Designing a minibinder against a Myxococcia AIG2-like protein

The binder covered a patch of helices, loops and strands on a gamma-glutamylcyclotransferase AIG2-like domain-containing protein from Myxococcia. The surface mixed aromatic and aliphatic side chains with charged ones, mostly acidic.

Target sequence: MKRALDWIALYGSLMRGLGGMNSLGISDRMRYVGPCICAGELFDLGGYPGLRLGEARVVGELYAILDPQVLEILDEFEGFDPERPRESLYLRERTDLIDPPQMRAWVYRYNHVPDARARIGSGDWRAHLHSRSGT

Starting binder: MVPEIFQEAFERHLKFYAYRLAKALGISGAEKLSFEEILELLSKDDAEDLKEIAEEFEKVRNYGESRKVLRRLRRLFRRIFERLEQ

Folding the sequences together gives this model.
């Protein structure tokens, strides 16, 4: 195999049941592996989440990347420009997951310092959405 | 009707750029600006460009169309920020 598997941790609108992955047309380019925990803090940025790397726990979903070109689609959606990282909305970085242990995955982290009052203490976007609207 | 994920993408990008602009202008409360308030921060020409981008956004139905609109939005604000640095 000329490439090793790449993984990505998703913690927002692209998670299963939230519709984003189907709307981007990328469901066949990634494979759901299971739940995961990222190291960081989660913030409600006004109807969508942002992650900042750190020591707390953020609930997510781990995917294997089947088609590496999917990262171009995700970068455009998330607003990551590798040539202009300072102008990017999110940055795509590899990080060590808390769970599964010993797993490194891509993650999109927010490129701005959010209001501390916007922090989601549970670190769980799906649960946060459910508690706000019963969805 | 714009699919929800593309609406989320547009709103995230616009709020990010608007926040950066408001901070550069020294305006408090930047994280809560409405679309109309954002237009009020812009020159007449820039406000018209943003209105056109928003009109194009209302027609978005797929990834390719969303990408084009997001790139237009990014280019507009890049020009605005470059002018502010003069």
């Amino acid at each position: 195999m000329k490439r090793a598997l790449d993984w990505i941790a998703l913690y927002g609108s692209l998670m299963r049941g939230l519709g984003g992955m189907n709307s981007l047309g990328i469901s066949d380019r990634m494979r759901y592996v299971g739940p995961c925990i990222c190291a960081g803090e989660l913030f409600d940025l006004g109807g969508y989440p942002g992650l900042r790397l750190g020591e707390a726990r953020v609930v997510g979903e781990l995917y294997a990347i089947l088609d590496p070109q999917v990262l171009e689609i995700l970068d455009e959606f998330e607003g990551f420009d590798p040539e202009r990282p300072r102008e990017s909305l999110y940055l795509r970085e590899r990080t060590d997951l808390i769970d599964p242990p010993q797993m490194r995955a891509w993650v999109y982290r927010y490129n701005h310092v959010p209001d501390a009052r916007a922090r989601i203490g549970s670190g769980d976007w799906r649960a946060h959405l459910h508690s706000r609207s019963g969805t | 009707m714009v699919p929800e994920i593309f609406q989320e993408a547009f709103e995230r990008h616009l709020k990010f750029y608007a926040y950066r602009l408001a901070k550069a202008l020294g305006i408090s409360g930047a994280e809560k600006l409405s679309f109309e308030e954002i237009l009020e921060l812009l020159s007449k020409d820039d406000a018209e460009d943003l209105k056109e981008i928003a009109e194009e956004f209302e027609k978005v139905r797929n990834y390719g169309e969303s990408r084009k609109v997001l790139r237009r939005l990014r280019r507009l604000f890049r020009r605005i920020f470059e002018r502010l640095e003069q």

The starting design met this surface mainly through its first and fourth helices. Each step made substitutions in the best binder so far, called the reference, and was compared with it. Every structure and binding verdict here came from computation, not from experiment.

1. F6->L, in the first helix, was predicted to bind more weakly. The phenylalanine had rested against target S23, whereas leucine only grazed target L24. The smaller side chain probably covered this spot less well, and a new hydrogen bond from binder Y63 to the target's I73 backbone did not compensate.

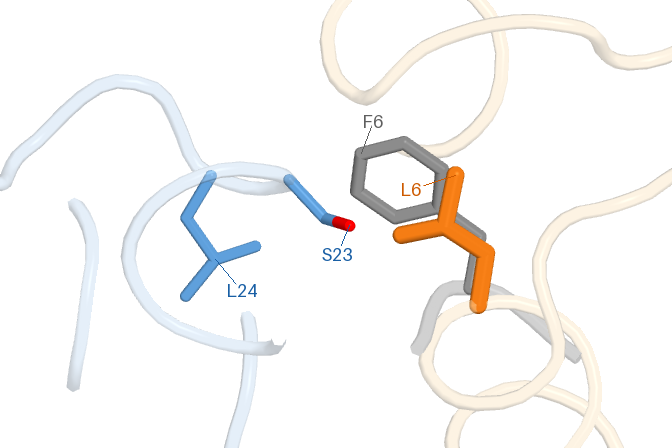
F6->L near target S23 and L24, with the old side chain in gray, the new one in orange and target residues in blue. These views use one predicted model apiece and draw its polar contacts as dashes; the text counts only contacts that most of the models share.

2. With E11->D and R12->P, computed binding went down sharply, and the complex could not be placed reliably. Binder E11 had no lasting contact, but R12 had lain against target Y48, F77, L89 and Y90, hydrogen-bonded to the F77 backbone and formed a salt bridge with E78. Proline lacks that reach and charge and disrupts helices, making it the likelier cause.

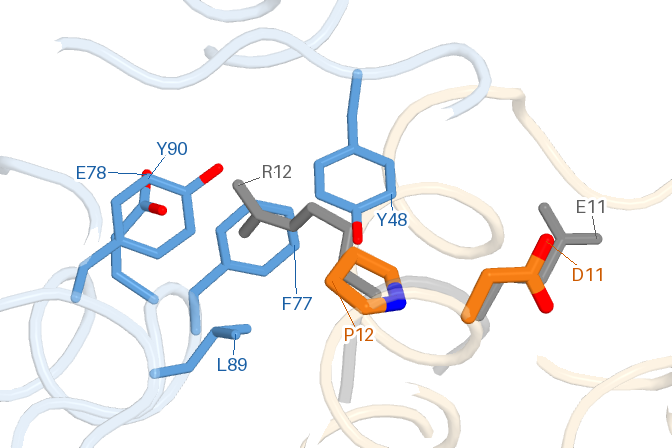
R12->P and E11->D with target Y48, F77, E78, L89 and Y90.

3. E11->I, R12->H and H13->L came out far behind in the prediction, again without a trustworthy binding mode. Histidine is shorter than arginine and mostly neutral, so it plausibly could not keep the salt bridge to target E78. Binder H13, which had touched target G79 and L89, changed too, so the blame could not be divided.

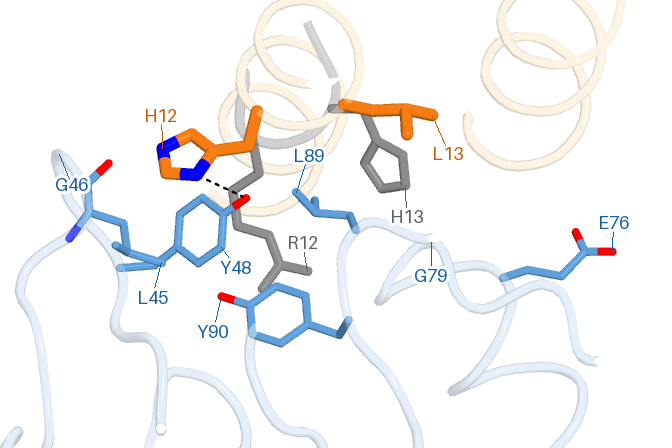
R12->H and H13->L with target residues including Y48, G79, L89 and Y90.

4. The pair K15->R and R67->K was expected to enhance affinity and became the reference. Binder K15 had hydrogen-bonded to the backbone of target L45, and arginine, with its broader set of donors, reached that of G46 as well. Binder position 67 lay against target E76 either way. The contacts pointed to R15, although it was not tested alone.

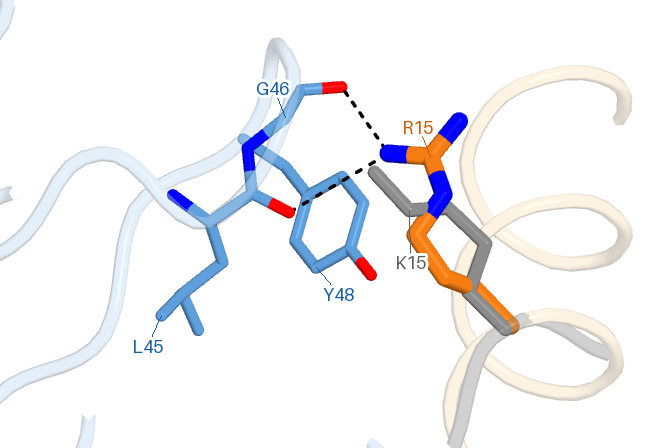
K15->R beside target L45, G46 and Y48.

5. Predicted affinity was lower with Y17->F and E85->P. Binder Y17 had brushed target E87 and L89, while phenylalanine kept no regular contact. Position 85, near the binder's end, stayed clear of the target. Binder R15 also lost its hydrogen bond to target L45, so the cost may have been indirect.

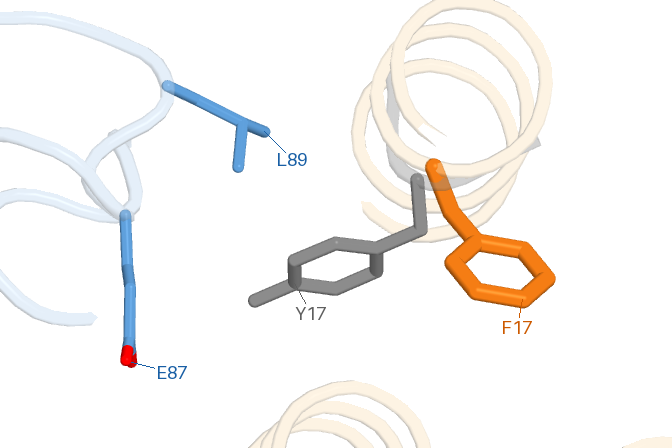
Y17->F near target E87 and L89.

6. R12->K was predicted to bind more tightly and was carried forward. Lysine kept the salt bridge to target E78 and the packing against Y48, F77 and Y90. It also touched target L89, which arginine had not in the reference, and binder I5 gained target L14. A slimmer chain with the same positive charge apparently suited this aromatic site.

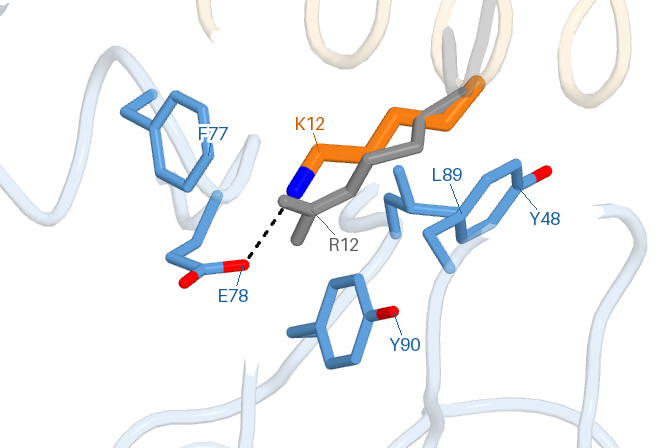
R12->K among target Y48, F77, E78, L89 and Y90.

7. For E8->L, K32->T and K67->H, predicted affinity was much lower. Leucine still lay against target Y48 but could not make glutamate's hydrogen bond to target S13. Binder H67 gained a hydrogen bond to target E76, yet the salt bridges from binder R71 and R74 to that residue disappeared. Position 32 stayed off the interface. The lost polar contacts probably outweighed the gains.

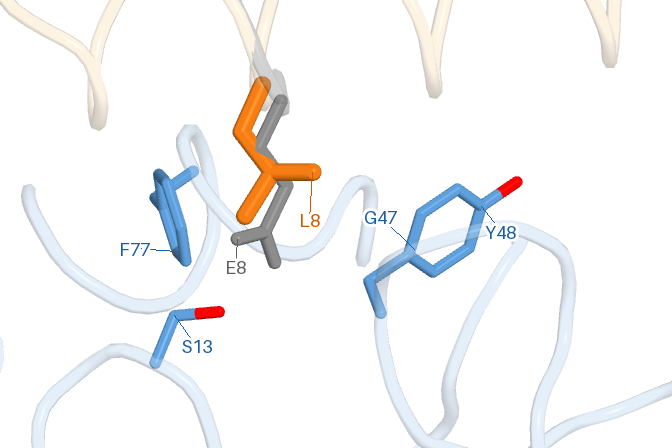
E8->L with target S13, G47, Y48 and F77.

8. E8->D, Y63->H and R78->K sent computed binding down steeply, and the binder shifted. The shorter aspartate lost target S13 and Y48, and binder I5 came off target L14, G20 and S23. Histidine at binder loop position 63 traded packing on target I73 for a hydrogen bond to E76. Binder K78 formed a salt bridge with target E87, but new polar contacts seemingly could not offset the displaced first helix.

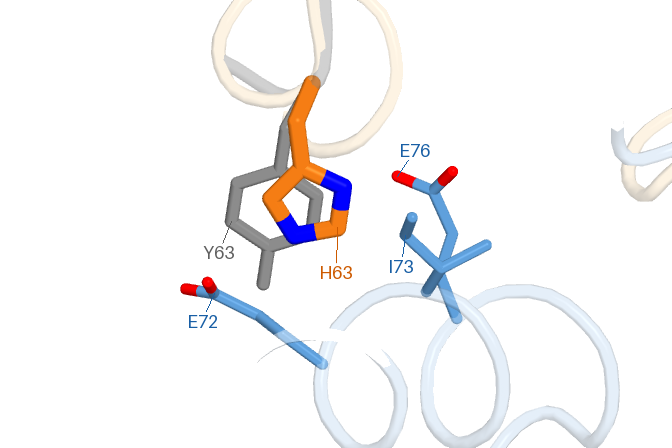
Y63->H near target E72, I73 and E76, with the old binder laid onto the new pose.

9. F16->P was expected to reduce affinity. The phenylalanine had spread across target E87, S88, L89 and H112, while proline reached only L89. Binder K12 also lost target F77, and binder R71 its salt bridge to target E76. Both the missing ring and strain in the helix could have contributed.

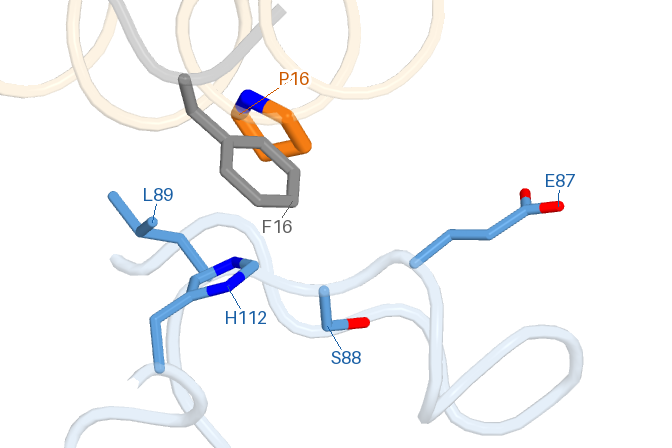
F16->P with target E87, S88, L89 and H112.

10. The combination Y63->E, R74->Y and R78->N came out behind in the prediction. Binder E63 touched target L24 and I73, putting a charge against hydrophobic side chains. Binder Y74 gave up a salt bridge to target E76 for hydrogen bonds to D81 and R84, and binder N78 replaced a like-charge approach to target R84 with a hydrogen bond. Making the binder more negative against an acidic surface may have cost more than these bonds returned.

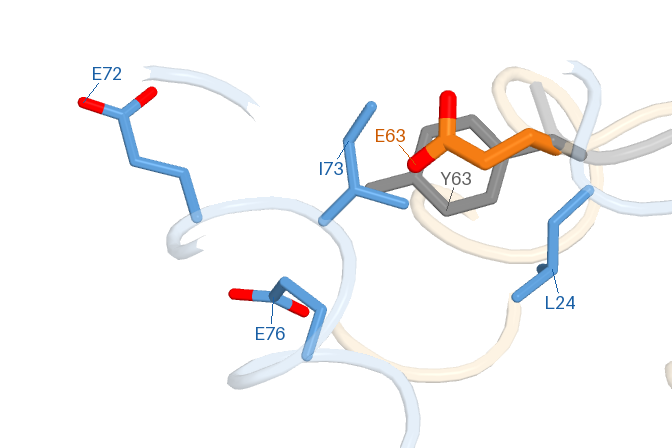
Y63->E near target L24, E72, I73 and E76.

11. Computed binding went up with Y63->F and S66->L, giving a new reference. Binder Y63 had rested on target I73, whereas phenylalanine also reached L24 and E76, and binder F6 picked up target L24. Position 66 made no consistent contact before or after. A fully nonpolar ring probably suited this patch, though L66 may have helped indirectly.

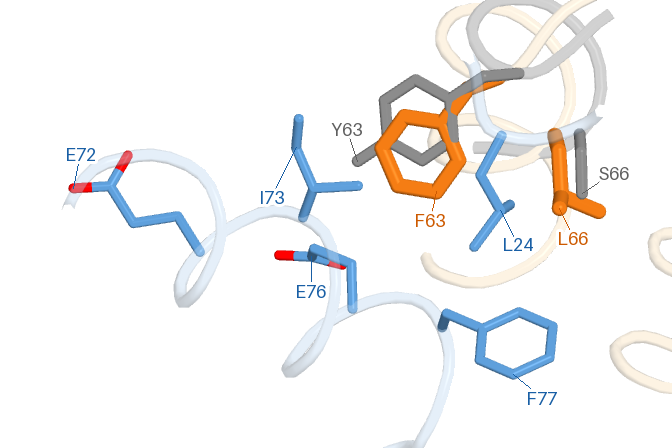
Y63->F and S66->L with target L24, E72, I73, E76 and F77.

12. Q7->V with H13->Q left predicted affinity about the same, so the reference stayed. Binder position 7 remained away from the target. Glutamine preserved histidine's hydrogen bond to the target's F77 backbone, added one to the E76 backbone and touched G79, without evident benefit.

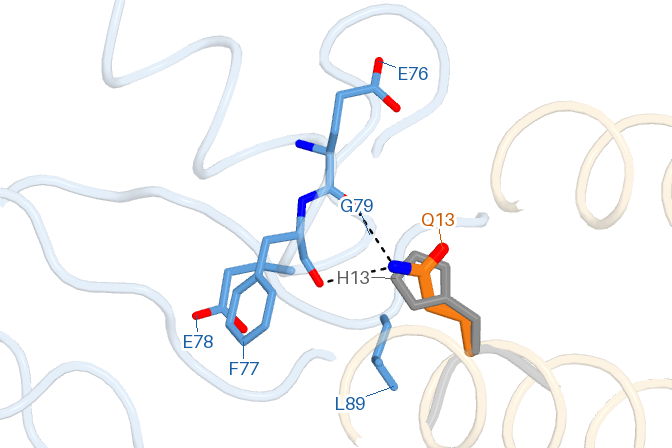
H13->Q with target E76, F77, E78, G79 and L89.

13. H13->R was predicted to bind far more weakly. Arginine made the same backbone hydrogen bonds as glutamine had, so those could not explain the drop. However, binder K12 lost its packing on target F77, and binder R78 its salt bridge to target D81. A long, charged side chain here may have unsettled its neighbours.

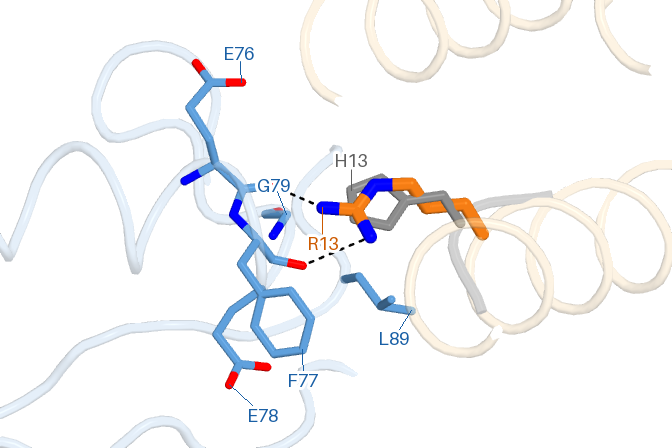
H13->R with target E76, F77, E78, G79 and L89.

14. E8->D, K67->T and R71->Q were expected to reduce affinity greatly. Aspartate again failed to reach target S13 and Y48. Binder T67 still touched target E76, but Q71 lost the salt bridge to it. Binder I5, F6 and K12 each shed some packing too, suggesting that both contacting helices had loosened.

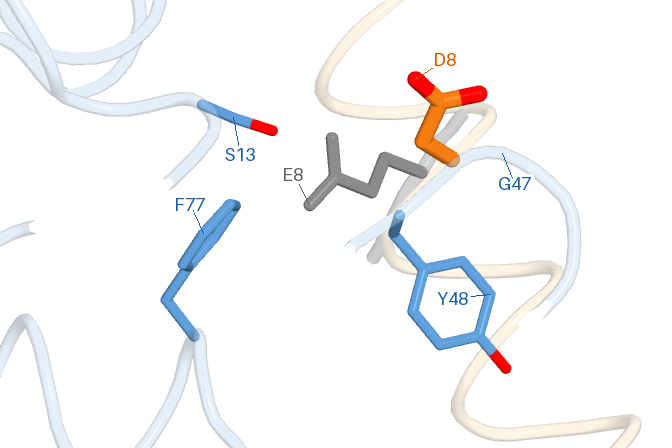
E8->D with target S13, G47, Y48 and F77.

15. With I5->V, F6->W and K67->F, predicted affinity was lower. Valine kept target G20 and F77 but fell short of S13 and L14. Tryptophan hydrogen-bonded to the target's S23 backbone while losing L24, and binder F67 added target I73 but removed a positive charge beside E76. Any of these losses could have mattered.

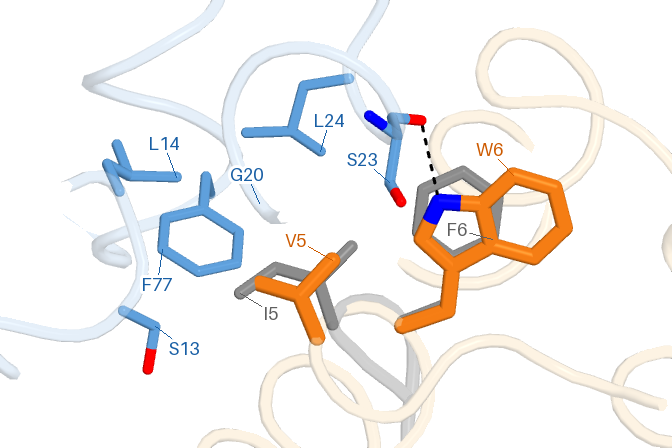
I5->V and F6->W with target S13, L14, G20, S23, L24 and F77.

16. E8->L plus R78->L came out behind in the prediction. Leucine at binder position 8 lost the hydrogen bond to target S13 and the packing on Y48. In the reference, binder R78 had formed salt bridges with target D81 and E87 despite the nearby R84, and leucine could make neither. Both substitutions thus removed polar contacts, the probable cause.

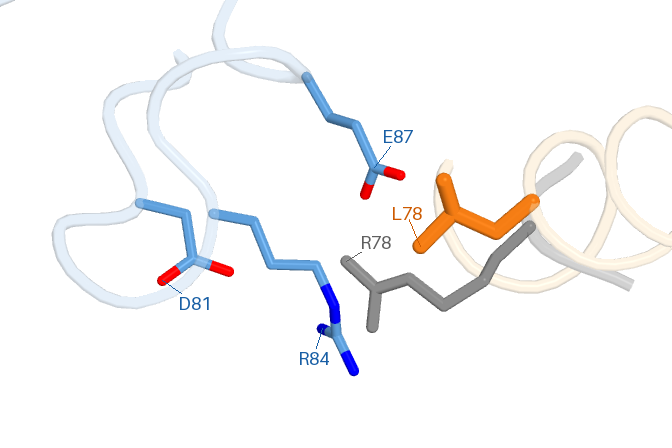
R78->L near target D81, R84 and E87.

17. A9->G, A18->G and Y19->L were predicted to bind more tightly and were kept. Binder A9 had rested on target F77, which glycine only skimmed, while binder F63 gained contact with that ring. Position 18 stayed off the target, and binder L19 brushed target Y110 where tyrosine had held no regular contact. Binder E31 also approached the like-charged target D115. These contacts did not clearly explain the gain.

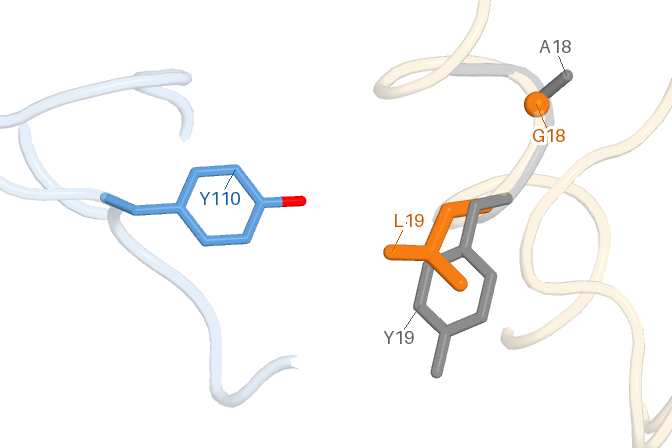
Y19->L and A18->G with target Y110.

The best design overall carried A9->G, R12->K, K15->R, A18->G, Y19->L, Y63->F, S66->L and R67->K. It had a confidently modelled interface and came out far ahead of the start in the prediction.

Final binder: MVPEIFQEGFEKHLRFYGLRLAKALGISGAEKLSFEEILELLSKDDAEDLKEIAEEFEKVRNFGELKKVLRRLRRLFRRIFERLEQ

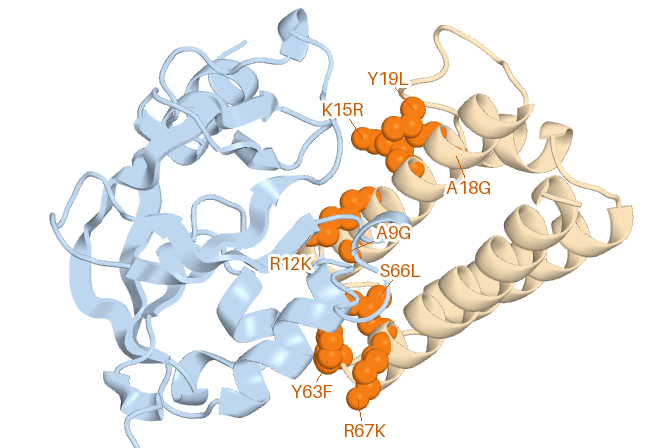
The final complex, with the target in pale blue, the binder in pale orange and side chains that differ from the start as orange spheres.

The predictions favored a binder built around target F77. They preferred nonpolar residues at binder I5, F6 and F63, covering the patch formed by that ring and target L14, L24 and I73, with binder F16 over target L89. Binder position 12 did best with a long positive side chain, lysine ahead of arginine, lying among the target's aromatics and pairing with its E78.

Around that core, the favored designs had binder E8 reaching target S13, R15 bonding to the target's L45 and G46 backbone, and histidine or glutamine at binder position 13. Positive residues faced the target's acids, with binder K67 and R71 near E76 and binder R78 near D81 and E87.

The predictions argued against proline within the first helix, arginine at binder position 13 and smaller side chains at 6 or 16. Designs that replaced binder E8, put histidine or glutamate at 63, or removed positive charge from the fourth helix also fell behind, though always alongside other substitutions.